# A nanobody against a fatty acid-binding protein-like target from Haliotis

The target, a fatty acid-binding protein-like sequence from Haliotis, possibly a single domain: MEKFIGKWQTQPKLTENFDAFADKMGVEPARREIYKNMDAVYTFSMDGKTLVGGMETKGFKQDVRFELGVPVSYKSFDGANMTSCITMKDGRFFETNKMEREGTTREWTTERYIEGGFMVGVQTKDGVSMKIKLKKL

The starting binder, a nanobody (VHH) of 118 residues: QVQLVEYGGGSVQAGGYLRLSCVASGSNIENYIMGWYRQAPGKERELVASILSSGYTIYADSVKGRFTISRDNAKNTVYLQMNSLKPEDTAVYYCAAESLLFGWLPYWGQGTQVTVSS

Structure prediction before any mutation:
């Protein structure tokens, strides 16, 4: 838990398997440049027993409150209905995510761990995984 | 649900100009990444320009210095000013509202034809 607390800057140039994962998620090549270069700061903190996960980018900031093992539903800034559940095992976070908008559903999982000064996130859909890295600020 | 309608397409001589507009309804575009894409016959769709909610802009190298994207959140509208048009700019131009969430399907307009004659 403690090693995840803080602010973390995305490192887009260190992302592995982006195009294969983008194919699986249905993101066509023309749209990928926006995401390949998008900078964001992720924040993890505790408020008592509650994990607070935040994301901040140019022009947008959102925090979501989680209790481990308890599904939480929230609306993203663009109106998507999100359902996420975070668990922890052996020092790693395991997230399930469901995103729903206008009859379209996307589901993926994320495993998070600390390695070599980075927070590593492995996002998986239908057996295809993308690895992202964030550097502690 | 966001609906997008493009206006301002047409035919113009090389060296001319056009201004495209994309009017949104059904939701406020303030927090979307708005973009213009184009697709010429036999080619893959390509990004032309995008503008984040912060006002930060991204342009394809082929249009830098000639095209300008802007947004008017009060009118729920995005613009593409196209100057110094070339025959290579001939395409169907599409407006898109993009989510910050990776993998989410964008909303697309129906497209507007731009034709640049020599």
């Amino acid at each position: 838990m403690e090693k995840f607390i803080g602010k973390w800057q995305t490192q887009p140039k260190l992302t592995e398997n982006f195009d294969a994962f983008a194919d699986k998620m249905g993101v066509e090549p023309a749209r990928r440049e926006i995401y390949k270069n998008m900078d964001a700061v992720y924040t993890f903190s505790m408020d008592g027993k509650t994990l607070v996960g935040g994301m901040e980018t140019k022009g947008f900031k959102q925090d979501v409150r989680f209790e481990l093992g308890v599904p939480v539903s929230y609306k993203s800034f663009d109106g998507a209905n999100m359902t996420s559940c975070i668990t922890m095992k052996d020092g790693r976070f395991f997230e399930t995510n469901k995103m729903e908008r206008e009859g379209t559903t996307r589901e993926w999982t994320t495993e998070r761990y600390i390695e070599g000064g980075f927070m590593v996130g492995v996002q998986t859909k239908d057996g295809v995984s993308m690895k992202i890295k964030l550097k502690k600020l | 649900q966001v609906q997008l309608v493009e206006y301002g397409g047409g035919s113009v001589q090389a060296g001319g100009y056009l201004r495209l507009s994309c009017v949104a309804s059904g939701s406020n575009i303030e927090n979307y990444i708005m973009g213009w894409y184009r697709q010429a016959p036999g080619k893959e769709r390509e990004l032309v320009a995008s503008i984040l909610s912060s006002g930060y802009t991204i342009y394809a190298d082929s249009v830098k210095g000639r095209f300008t994207i802007s947004r008017d959140n009060a009118k729920n509208t995005v613009y593409l000013q196209m100057n110094s048009l070339k025959p290579e700019d001939t395409a169907v131009y599409y407006c898109a509202a993009e989510s910050l969430l990776f993998g989410w399907l964008p909303y697309w307009g129906q497209g507007t034809q731009v034709t640049v004659s020599s």

Residues were numbered sequentially along each chain, without an antibody scheme. The site included a helical face around target Arg31, Ile34 and Tyr35, a hydrophobic patch around Phe18 and Met25, and loops bearing Lys58, Phe77 and Glu102. The nanobody's third binding loop, CDR3, supplied most of the contacts, supported by CDR1 and the framework.

All structures and binding effects described here came from computed models of the complex, and none was measured. Each variant was made from, and compared with, the best design so far, called the incumbent.

## CDR2 and the large side chains of CDR3

The first variant changed binder Ser54 to Asp, where the serine had only grazed target Lys58 and Gly59. It was a far poorer predicted binder, with no reliable pose. An acid beside a lysine might have looked attractive, and the serine's faint contacts did not explain the loss.

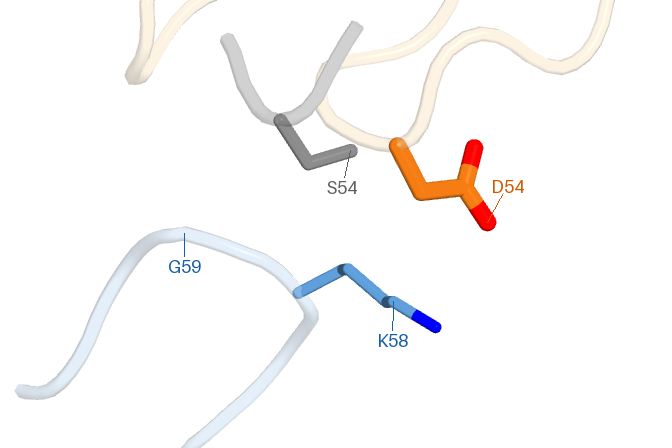
Binder Ser54 to Asp beside target Lys58 and Gly59, with the old side chain gray, the new one orange and target residues blue. In every panel, a dashed line is a polar contact in that particular model; the description keeps to bonds found in a majority of the models.

In CDR3, the swap of Trp104 to Phe shrank a ring that lay against target Met99, Glu100 and Arg101, at a residue with a backbone hydrogen bond to Arg31. This was computed to be strongly unfavorable. No dependable complex emerged, perhaps because the starting design relied on the broad indole surface.

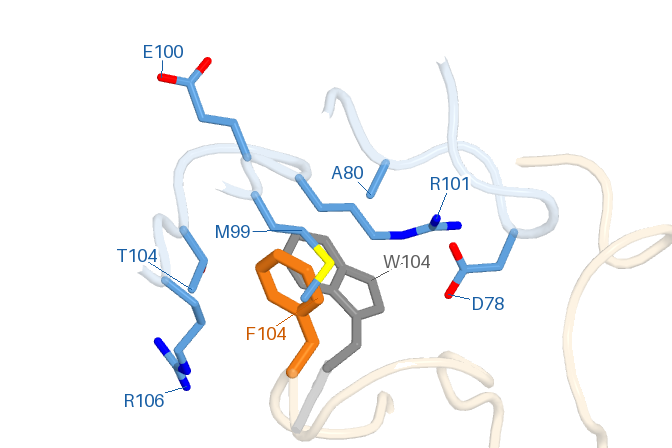
Binder Trp104 to Phe among target residues including Met99, Glu100 and Arg101.

Binder Tyr32 to Arg came together with Leu100 to Phe. The tyrosine had touched target Asp78 and hydrogen-bonded to its backbone, while the leucine met Thr57, Phe60 and Phe77. The pair was predicted to weaken binding greatly and left the pose uncertain. Either the loss of the tyrosine or crowding by the phenylalanine could have been responsible.

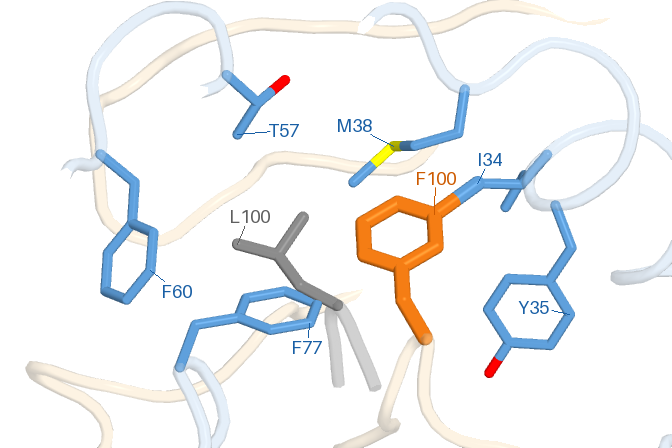
Binder Leu100 to Phe, with target residues including Thr57, Phe60 and Phe77.

Binder Trp104 to Phe, opposite target Met99 through Arg101, was then paired with Tyr56 to Phe, at a CDR2 residue that only brushed target Lys58. This variant was a better predicted binder and became the incumbent. Phe56 rested on target Lys58, Phe104 kept contact with Arg101, and binder Ser50 reached target Ile34. Since Phe104 alone had fared badly, Phe56 made the difference here, possibly because a ring without a hydroxyl suited the lysine's hydrocarbon stem.

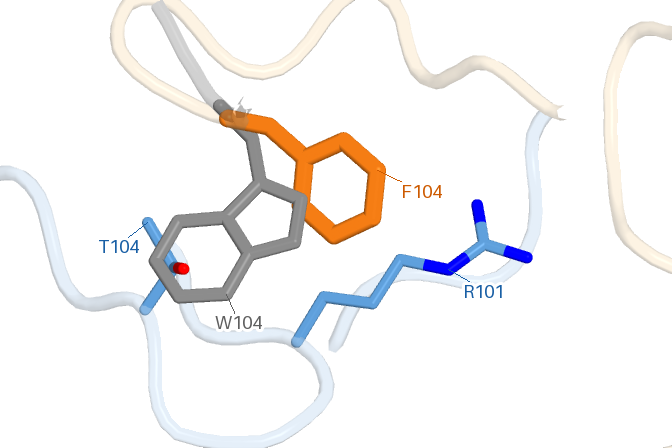
Binder Trp104 to Phe near target Arg101 and Thr104, with the old binder overlaid on the new pose.

## CDR3 along the helices, CDR2 at the Lys58 loop

Another variant combined binder Glu98 to Leu, Leu100 to Pro and Phe102 to Leu. Glu98 had formed a salt bridge with target Arg31. Leu100 had touched target Ile34, Tyr35, Met38 and Phe77, with backbone hydrogen bonds to Tyr35 and Asp78, and Phe102 had met target Phe21, Met25, Val27 and Tyr35. Predicted binding weakened sharply, and no pose could be trusted. Leucine could not form the salt bridge and proline had no amide hydrogen to donate, but the swaps were not tested separately.

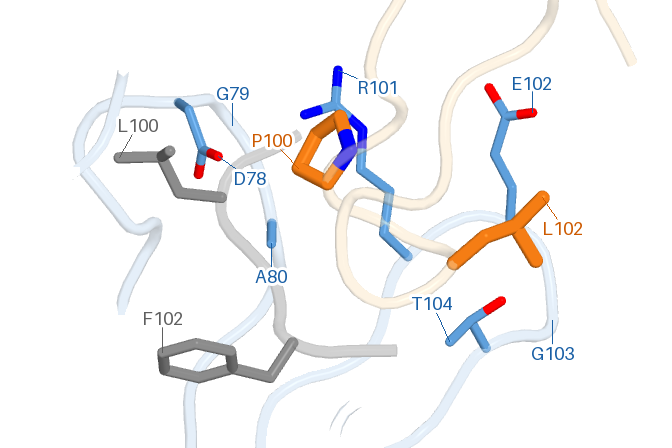
Binder Leu100 to Pro and Phe102 to Leu, overlaid on the earlier pose, with target residues including Asp78, Ala80 and Arg101.

Binder Ser54 to Asp was tried on the incumbent, where the serine hydrogen-bonded to the backbone of target Lys58 and touched Gly59. The swap was computed to be unfavorable. Asp54 contacted both residues and bonded to the Gly59 backbone instead. No salt bridge with the lysine appeared, so the charge may have earned little in return.

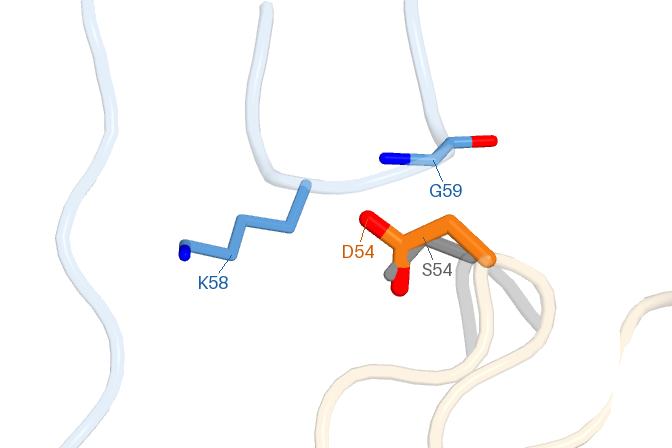
Binder Ser54 to Asp at target Lys58 and Gly59, with the old binder overlaid on the new pose.

The same Ser54 to Asp swap was next joined by Phe102 to Ile and Leu105 to Pro. Binder Phe102 had occupied the hydrophobic patch, whereas Leu105 had no consistent partner. Together they were predicted to strengthen binding, and all three were carried forward. Asp54 lay against target Lys58, and Ile102 against Phe18, Val27 and Tyr35. Pro105 touched target Thr104 and made a backbone hydrogen bond to Arg101. Given the earlier results for Asp54, the gain probably came from the CDR3 swaps, perhaps through a stiffer, better-fitting loop.

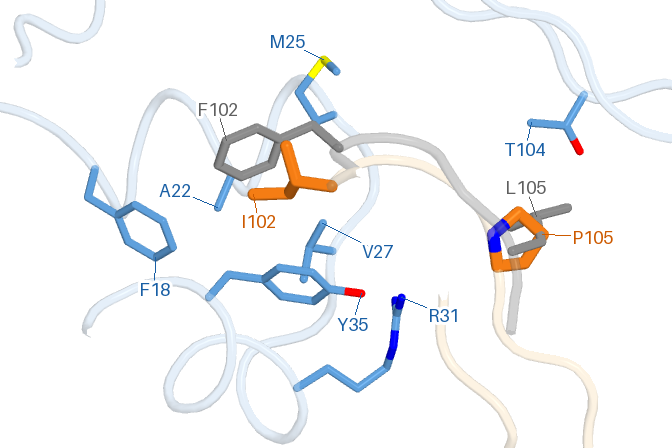
Binder Phe102 to Ile and Leu105 to Pro near target Phe18, Val27, Tyr35 and Thr104, with the old binder overlaid on the new pose.

Binder Phe104 to Gln and Pro106 to Gln followed. The phenylalanine had contacted target Ala80, Met99, Glu100, Arg101 and Thr104, with a backbone hydrogen bond to Arg31, on which the proline also rested. The result was a much poorer predicted binder that could not be placed reliably. Flexible polar side chains may have sacrificed both nonpolar contact and loop shape.

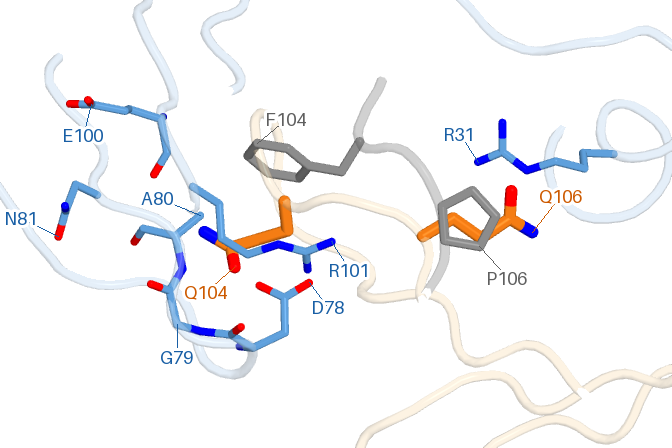
Binder Phe104 to Gln and Pro106 to Gln, overlaid on the earlier pose, near target Arg31, Ala80, Glu100 and Arg101.

## Around target Phe60 and Tyr35

Binder Leu100, which now touched target Met38, Phe60 and Phe77, was swapped to His. This was computed to be favorable and gave a new incumbent. His100 sat against target Thr57 and Phe60, while binder Asn31 and Tyr32 took up contact with Phe77, although Ser53 and Ser99 each lost a hydrogen bond. A compact polar ring may have suited this partly polar spot and left room for CDR1.

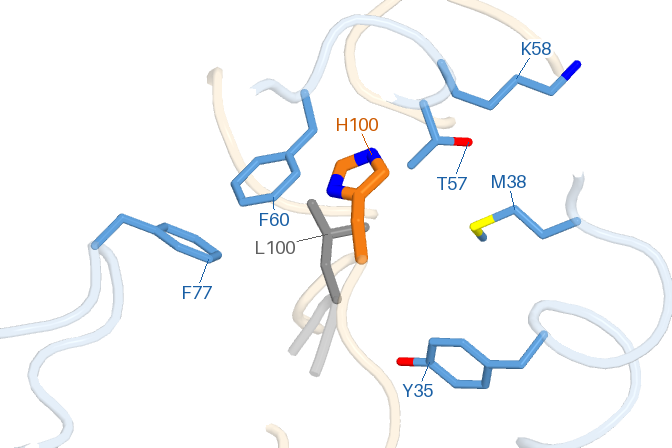
Binder Leu100 to His among target residues including Met38, Thr57, Phe60 and Phe77.

The next variant carried binder Ser53 to Asn and Glu98 to Asp. Ser53 had paired backbone to backbone with target Lys58 and touched Gly59, and Glu98 had held the salt bridge to Arg31. These swaps were predicted to weaken binding. Asp98 kept the bridge and added contacts with target Ile34 and Tyr35, while Asn53 bonded to the Gly59 backbone. Binder Asp54, however, lost its backbone bond to target Lys58, suggesting that CDR2 had been disturbed.

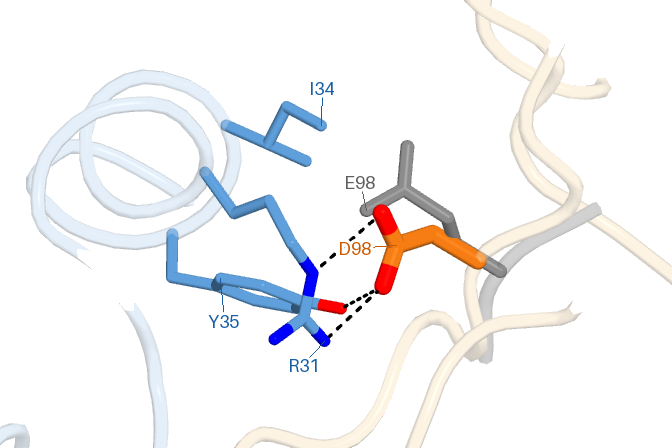
Binder Glu98 to Asp beside target Arg31, Ile34 and Tyr35.

## The tip and base of CDR3

Binder Gly103 to Val added a side chain to a residue whose backbone hydrogen-bonded to target Arg106. The swap was computed to be highly unfavorable. Valine reached target Met25 and Trp108, but the hydrogen bond disappeared. The loop probably needed glycine's small size or conformational freedom.

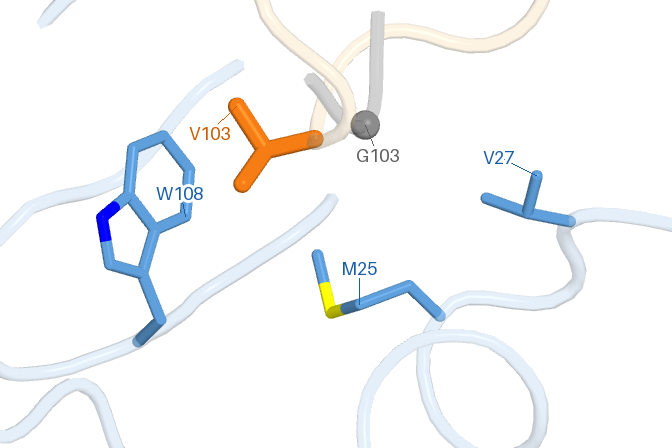
Binder Gly103 to Val beside target Met25, Val27 and Trp108.

Binder Ser53 to Gly, Ser99 to Pro and Tyr107 to Phe were made together. Ser53 had engaged target Lys58 and Gly59, Ser99 had met Tyr35 and Phe77, and Tyr107 had hydrogen-bonded to target Arg101 and the Asp78 backbone. This variant was a far poorer predicted binder. Gly53 and Pro99 kept their backbone bonds, but Phe107 merely leaned on target Arg101. The missing hydroxyl was a plausible cause, though altered backbone flexibility could also have mattered.

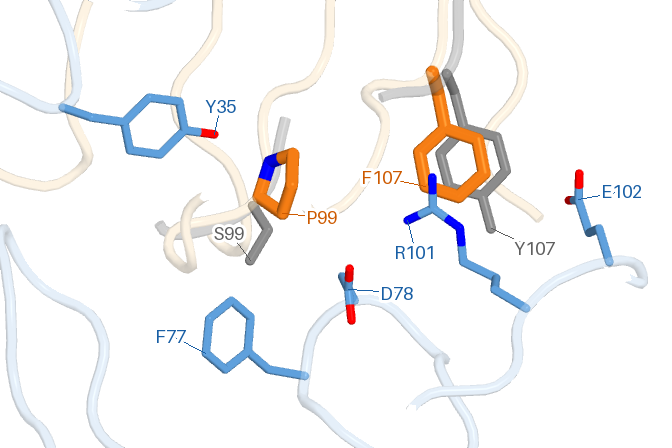
Binder Tyr107 to Phe and Ser99 to Pro near target Tyr35, Phe77, Asp78 and Arg101.

Binder Glu98 to Asp, at the salt bridge with target Arg31, was also combined with Ser99 to Ile, where the serine touched target Phe77 and made a backbone bond to Tyr35. Predicted binding was greatly weakened, and the pose was unresolved. Because Asp98 had preserved the bridge before, suspicion fell on the bulky isoleucine, which was never tested alone.

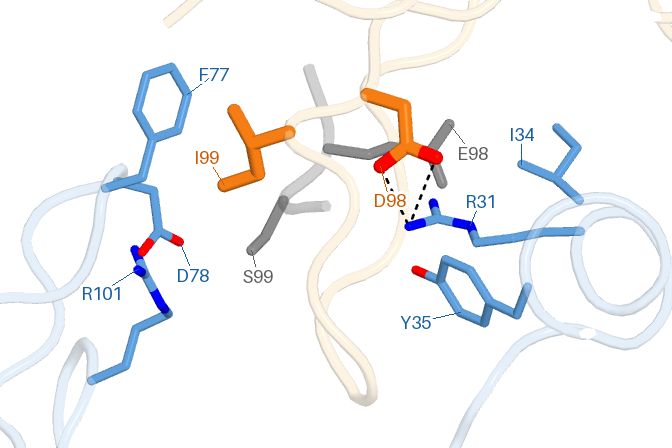
Binder Ser99 to Ile and Glu98 to Asp near target Arg31, Tyr35, Phe77 and Asp78.

Binder Gly103, the backbone partner of target Arg106, was then swapped to Asp. This was computed to be very unfavorable. Asp103 retained the hydrogen bond but pressed against target Met25 and Trp108, a largely nonpolar setting for a charge. Together with the valine result, this suggested that the position had little room for a side chain, whatever its polarity.

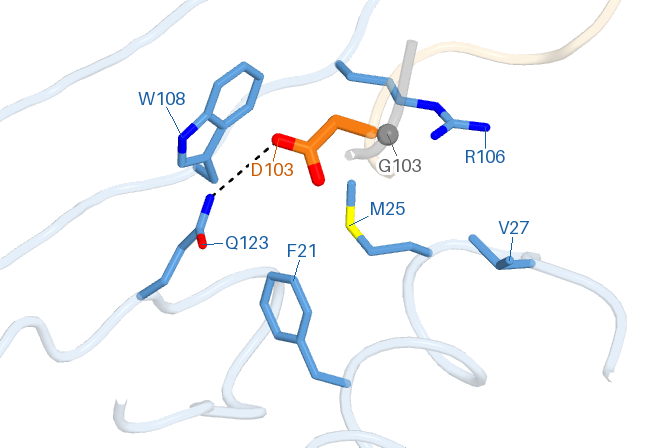
Binder Gly103 to Asp among target residues including Met25, Arg106 and Trp108.

## Between target Ile34 and Lys58

In CDR2, Leu52 to Tyr replaced a side chain that touched only target Lys58. The swap was predicted to strengthen binding and was kept. Tyr52 retained that contact, reached target Ile34 and Met38, and hydrogen-bonded to the Ile34 backbone. The longer, hydroxyl-tipped side chain apparently bridged the target's helix and loop.

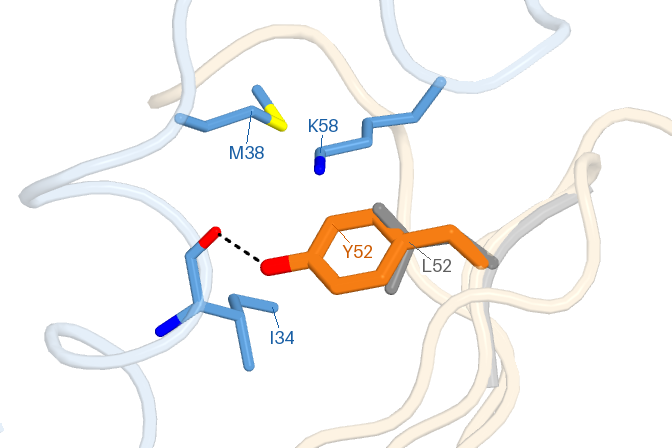
Binder Leu52 to Tyr with target Ile34, Met38 and Lys58.

## The whole interface

This last incumbent was the best design overall and a far better predicted binder than the start. It carried Leu52 to Tyr, Ser54 to Asp, Tyr56 to Phe, Leu100 to His, Phe102 to Ile, Trp104 to Phe and Leu105 to Pro.

Its sequence: QVQLVEYGGGSVQAGGYLRLSCVASGSNIENYIMGWYRQAPGKERELVASIYSDGFTIYADSVKGRFTISRDNAKNTVYLQMNSLKPEDTAVYYCAAESHLIGFPPYWGQGTQVTVSS

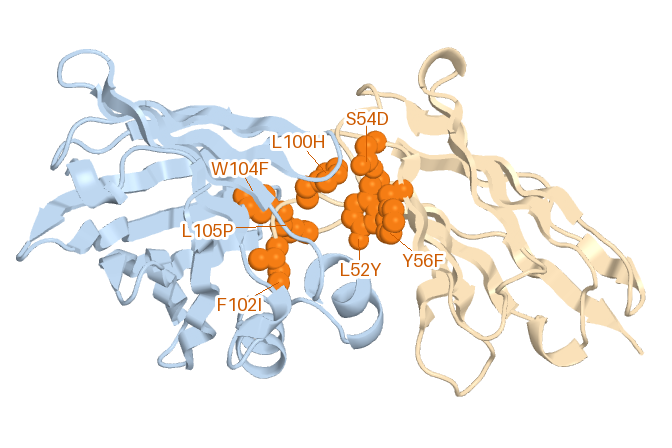
The final complex, with the target pale blue, the binder pale orange and the side chains that differ from the start as orange spheres.

The predictions favored a CDR3 with a nonpolar tip and a polar base. At the tip, binder Ile102 met target Phe18, Val27 and Tyr35, Gly103 stayed free of a side chain, and Phe104 and Pro105 covered the region around target Met99. Toward the base, the preferred binder residues were Glu98 for target Arg31, a small Ser99 beside Tyr35, His100 against Thr57 and Phe60, and Tyr107 for hydrogen bonds to Asp78 and Arg101. In CDR2, the models favored aromatic rings at positions 52 and 56 against target Lys58, with backbone pairing through positions 53 and 54.

The predictions disfavored valine or aspartate at binder position 103, and Asp54 or Phe104 introduced alone. They also went against combinations that shortened or removed the acid at 98, enlarged Ser99, put glutamines at 104 and 106, or took the hydroxyl from Tyr107. Added contacts alone did not assure stronger predicted binding, and a swap's value could depend on the swaps that accompanied it.